Interviewer: The target is a bacterial DUF4139 domain-containing protein, possibly just one domain of it: MPVRKRLVYYGAQDYYRNSYGTPIGNQKVGVYLEIRNGKADHLGLPLPKGKVRVYKADASGSQEFVGEDWIDHTPEDERVKIKMGNAFDLVGERTQKDWRRIADRVWEVEWEIVLRNHKKLGQIVTVIEPVPGDWQVLSSTHPCEKSDRHTLTWELAVPREGVAKLVYRLRTRY

The starting binder is a nanobody, numbered sequentially along its chain: DVQLQASGGGSVQAGGSLRLSCVASQNTSRFKQLGWYRQVPGSQRERVALIDNDYPAYAGSVEGRFTISRDNAKNSIYLQMNNLKPEDSAVYYCRAYYRNTYWGQGTQVTVSS

The two are predicted to dock like this:
Amino acid sequence: MPVRKRLVYYGAQDYYRNSYGTPIGNQKVGVYLEIRNGKADHLGLPLPKGKVRVYKADASGSQEFVGEDWIDHTPEDERVKIKMGNAFDLVGERTQKDWRRIADRVWEVEWEIVLRNHKKLGQIVTVIEPVPGDWQVLSSTHPCEKSDRHTLTWELAVPREGVAKLVYRLRTRY
Amino acid sequence: DVQLQASGGGSVQAGGSLRLSCVASQNTSRFKQLGWYRQVPGSQRERVALIDNDYPAYAGSVEGRFTISRDNAKNSIYLQMNNLKPEDSAVYYCRAYYRNTYWGQGTQVTVSS
Repeated sequence: MPVRKRLVYYGAQDYYRNSYGTPIGNQKVGVYLEIRNGKADHLGLPLPKGKVRVYKADASGSQEFVGEDWIDHTPEDERVKIKMGNAFDLVGERTQKDWRRIADRVWEVEWEIVLRNHKKLGQIVTVIEPVPGDWQVLSSTHPCEKSDRHTLTWELAVPREGVAKLVYRLRTRY
Repeated sequence: DVQLQASGGGSVQAGGSLRLSCVASQNTSRFKQLGWYRQVPGSQRERVALIDNDYPAYAGSVEGRFTISRDNAKNSIYLQMNNLKPEDSAVYYCRAYYRNTYWGQGTQVTVSS
């Protein structure tokens, strides 16, 4: 089973407040290896909970350490994502452009995600966003997919030495 | 309503080349995103190459080997695939997006070692 390398931006991850109380969102784009469970060693075994170290053999047969991550117990035939680190040349910014109450327990929010690519090659970045409650996407500049009940995913082409901008509007009911 | 017709697949030896074509029933200049995806039986469809507006980008596994392009005069999207490897074997689907997502029917690519 081939291992697939992906660039992923989790924009809602790792919020903190600086010394002035200003919320700071995630700016990091992660590098992940994606492997389908059951094909990791072509044996089809469930992956136990624990630390996973990933190695790649070179032409001489020597193994080169590529990365490590912690995983939870993974049932067979599910995909495993192992974080290898952060992309040096990609920066994300997530900004709330609008937020309003439409009715009792009904809100609309508009998010802008800007991805900057400092490499000389165009990059595809996966954007993952949480969507709480009963939700509906009202508009989106790029196609999105529902990856589970509360997660939306976009694929963006970020130009060489350039910027891609995603804007989406969400209605939620709590 | 948009229809996409994919073609150009076939069998080729490792190291060979193929060019996939996808003809749209409407002018391709109107789509916000165009792309090629591929799927091996039993797996999820994976992204291969995208054009957002006029900016192409590629999955790491095909970077430097594949080139996505658009010819709006012919309402067509292309994927030039060079230096093909057995792991590139899949059904390839074109995709177009403007408010809605549209998929082509797929074209099989088989690369033998």

Where does it sit?

Designer: On target strands around I124, E155 and A157, which CDR2 covers, and a loop containing H142 and P143, which CDR1 and CDR3 meet. Binder E46, R47 and R95 form salt bridges with target R4, E155 and E145, respectively. However believable, all structures and binding effects here are computed, not measured.

Interviewer: Does D52G with P56I, both in CDR2, help or hurt?

Designer: It's predicted to hurt. Binder D52 packs against target A157 and hydrogen-bonds to its backbone, while P56 only grazes target G122. The mutant has no reliable pose. Glycine cannot supply that side-chain bond, though losing proline's rigidity could also matter.

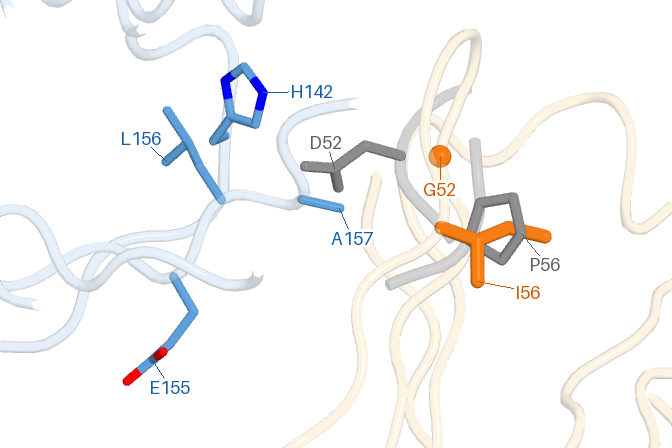
D52G and P56I overlaid on the earlier pose near target E155 and A157, with old side chains gray, new ones orange and target residues blue. Here and below, any dashes link polar atoms that lie close in one sampled model; the text counts only contacts that most of the models share.

Interviewer: Can I order D52T with A59M without worrying about losing binding?

Designer: No, predicted binding drops, and the placement is uncertain. Threonine is polar but may not reach target A157's backbone as aspartate does. Methionine also adds bulk where CDR2's A59 brushes target I124.

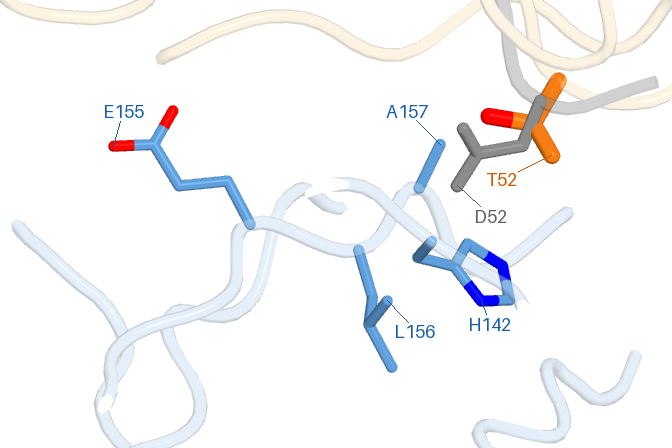
D52T beside target H142, E155 and A157.

Interviewer: Is A57I with Y97L expected to be affinity-enhancing or affinity-reducing?

Designer: Expected to be reducing, with no dependable pose. CDR2's A57 nestles against target G122, I124 and A157, where isoleucine may be crowded. CDR3's Y97 lies on target H142 and P143 and hydrogen-bonds to S140's backbone; leucine has neither ring nor hydroxyl.

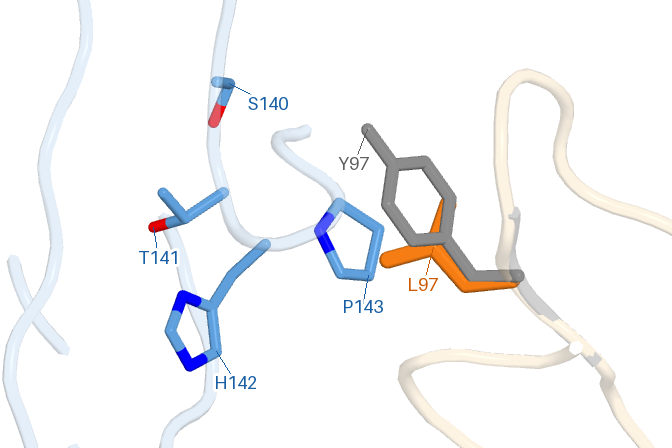
Y97L overlaid on the earlier pose, by target S140, H142 and P143.

Interviewer: I'm tempted to drop D52A with Y97S from the panel. Would I miss a better binder?

Designer: No, drop it; modelled binding declines and no clear pose emerges. Both side chains shrink, presumably giving up the bond to target A157 and the ring's cover over H142 and P143.

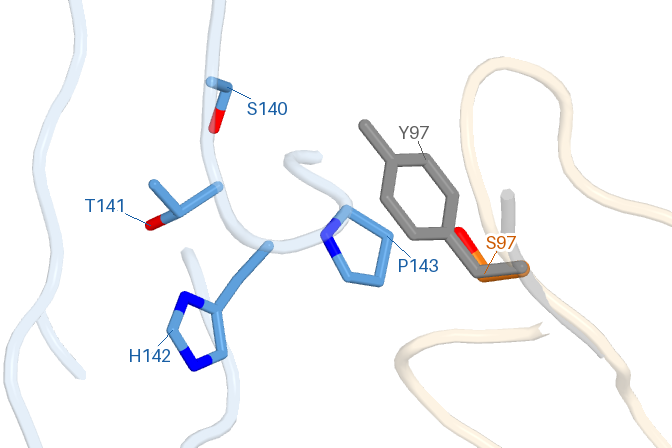
Y97S overlaid on the earlier pose, facing target S140 through P143.

Interviewer: Say we engineered L50T and Y55F into CDR2. Gain, loss, or no real change?

Designer: A predicted loss, without a trustworthy pose. Binder L50 rests on target I124 and E155, and Y55 on target P159. Phenylalanine keeps the ring, so I suspect threonine's smaller hydrophobic surface, but the two aren't separated.

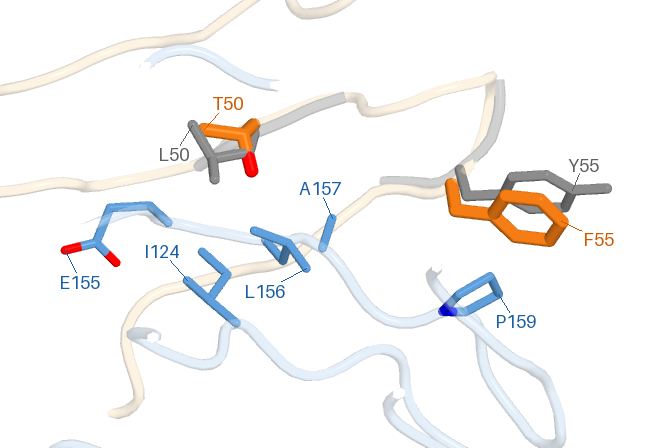
L50T and Y55F overlaid on the earlier pose, near target I124, E155 and P159.

Interviewer: Does D52Q with Y97W help or hurt?

Designer: It helps, by prediction, and becomes the best design so far. Binder Q52 trades target A157 for packing on H142. W97 loses the bond to target S140 but spans T141, H142 and P143, plausibly thanks to its broader ring. Binder Y58 also gains packing on target L121 and backbone-to-backbone hydrogen bonds with G122 and I124. Neither mutation can take sole credit.

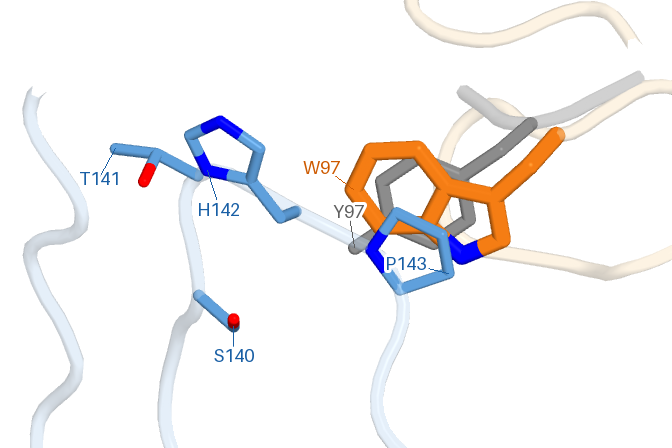
Y97W alongside target T141, H142 and P143.

Interviewer: Building on that, can I order Y55N with Y58A without worrying about losing binding?

Designer: Yes, predicted binding improves greatly, so both carry forward. In CDR2, N55 still packs on target P159, so a ring seems unnecessary there. A58 merely skims target G122 and I124, without the tyrosine's L121 contact or those backbone bonds. The contacts don't explain this gain.

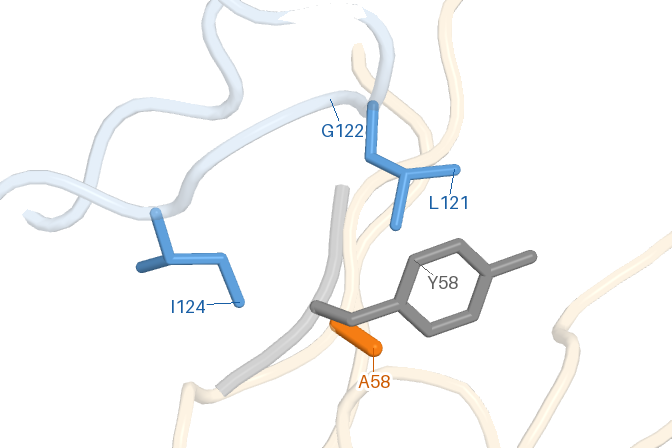
Y58A next to target L121, G122 and I124.

Interviewer: Is L50K with A59D expected to be enhancing or reducing?

Designer: Expected to be reducing, and the binder sits differently. K50 finds no stable contact, whereas leucine covered target I124 and E155. D59 leaves target I124 for Y16. Charges may be poorly suited beside that hydrophobic isoleucine.

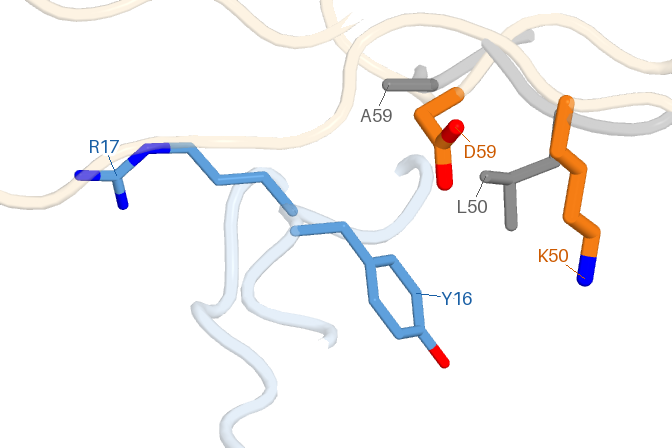
L50K and A59D with target Y16 and R17, the old binder overlaid on the new pose.

Interviewer: If I drop L50R with A57I, would I miss a better binder?

Designer: No, computed binding falls sharply, with no convincing pose. Arginine could in principle pair with target E155, but replaces leucine's hydrophobic packing. Isoleucine may again be too bulky where A57 now meets target G122, Q123 and A157.

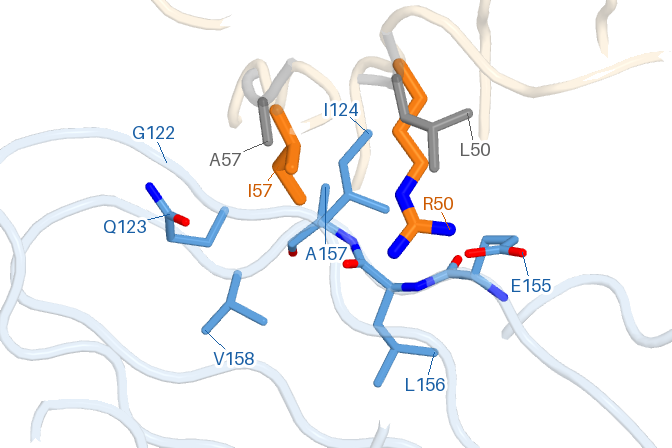
L50R and A57I overlaid on the earlier pose, by target G122, I124, E155 and A157.

Interviewer: Say we engineered in Q52V and P56K. Gain, loss, or no real change?

Designer: A large predicted loss. V52 packs on target A157 instead of H142, and K56, like proline, hardly meets target G122. Binder A57 gains target I124, but R95 loses target P143 and W97 loses T141. A weaker hold on that loop may be the cost.

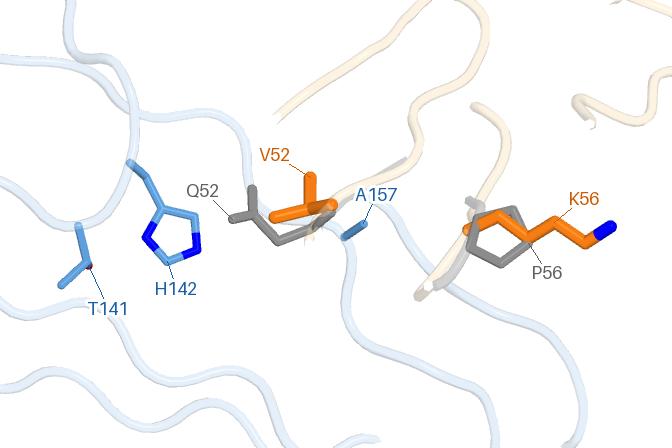
Q52V and P56K with target T141, H142 and A157.

Interviewer: Does L50S with Q52G help or hurt?

Designer: It's predicted to hurt badly, leaving the placement unresolved. Serine and glycine probably cannot fill the space that leucine occupies against target I124 and E155, and glutamine against H142.

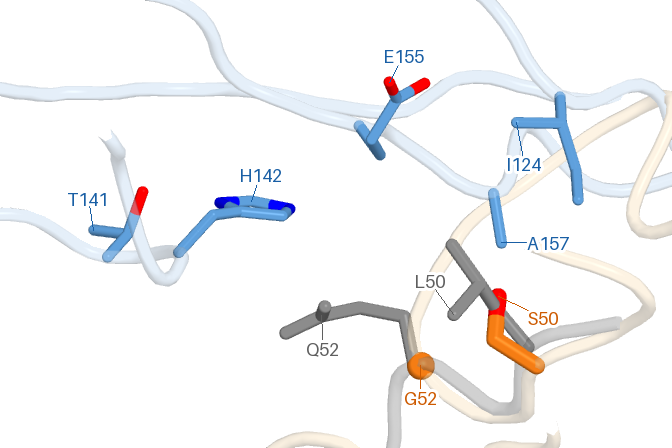
L50S and Q52G overlaid on the earlier pose, near target I124, H142 and E155.

Interviewer: Can I order R30I in CDR1 with N53G in CDR2 without worrying about losing binding?

Designer: Yes, predicted binding improves, making this the best design so far. Neither position touches the target consistently, before or after. Binder Q52, however, leaves target H142 to pack on A157 and hydrogen-bond to its backbone. Binder R47 loses its packing on target E155. Perhaps the neighboring glycine lets Q52 reposition, but any effect looks indirect.

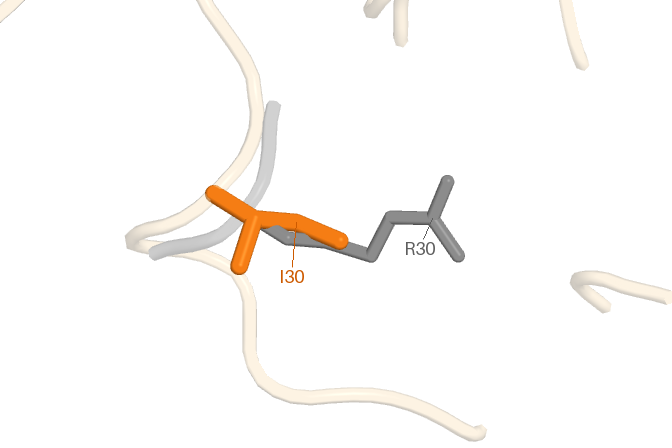
R30I, with no target residue close enough to draw.

Interviewer: Is L50S with W97Y expected to be enhancing or reducing?

Designer: Expected to be strongly reducing, with no credible pose. Serine shortens the side chain facing target I124 and E155, and tyrosine offers T141 through P143 a smaller ring. The starting design accommodates tyrosine, so I suspect serine more.

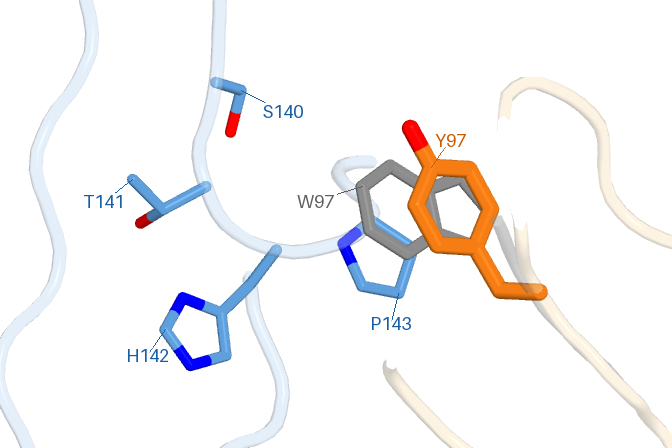
W97Y overlaid on the earlier pose, beside target T141, H142 and P143.

Interviewer: I'm tempted to drop A59V with W97I. Would I miss a better binder?

Designer: No, modelled binding declines. V59, like alanine, scarcely reaches target I124. I97 keeps target P143 but loses T141 and H142, suggesting that loop prefers a broad ring. Elsewhere, binder K32 replaces R95 against target P143, and Q52 replaces Q33 in bonding to target E155's backbone. Binder R47 regains packing on E155, while E46 loses packing on target R4.

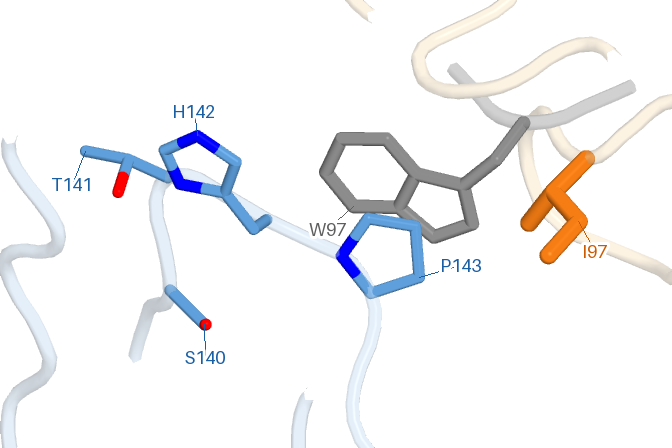
W97I facing target T141, H142 and P143.

Interviewer: Say we engineered in L50E and A58I. Gain, loss, or no real change?

Designer: A steep predicted loss, with no settled pose. Glutamate replaces leucine's packing with a negative charge near target E155, which may repel it. Isoleucine adds bulk where A58 skims target G122 and I124.

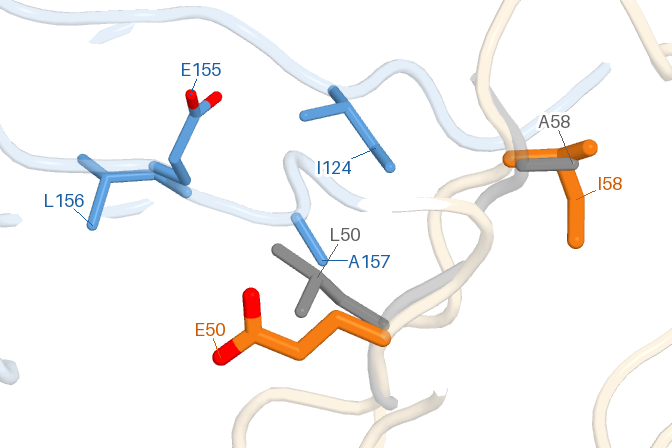
L50E and A58I overlaid on the earlier pose, near target I124 and E155.

Interviewer: Which design comes out best overall?

Designer: The one carrying R30I, D52Q, N53G, Y55N, Y58A and Y97W, predicted to bind far better than the start, with a confidently modelled interface: DVQLQASGGGSVQAGGSLRLSCVASQNTSIFKQLGWYRQVPGSQRERVALIQGDNPAAAGSVEGRFTISRDNAKNSIYLQMNNLKPEDSAVYYCRAWYRNTYWGQGTQVTVSS

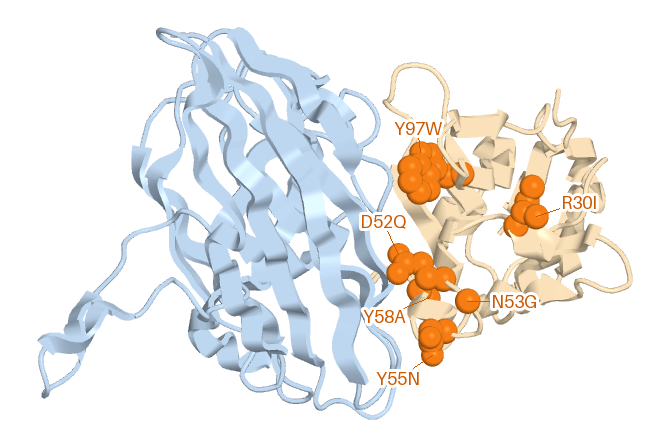
The final complex, target pale blue and binder pale orange, with side chains that differ from the start as orange spheres.

Interviewer: What does this target want from a binder?

Designer: The predictions favor leucine at binder 50 against target I124 and E155, a broad aromatic at 97 over target T141 through P143, and a polar side chain at 52, like glutamine, that reaches target A157's backbone. They favor alanine at 57 and 58, and accept asparagine at 55 against target P159.

Other contacts are present but untested by mutation: the salt bridges from binder E46, R47 and R95, and hydrogen bonds from binder Q33, S43 and E63 to target E155, R36 and Q123, respectively.

Since mutations come in pairs, individual blame is an inference. Still, the predictions argue against charged or small polar residues at 50, tiny or beta-branched ones at 52, isoleucine at 57 or 58, and removing the ring at 97.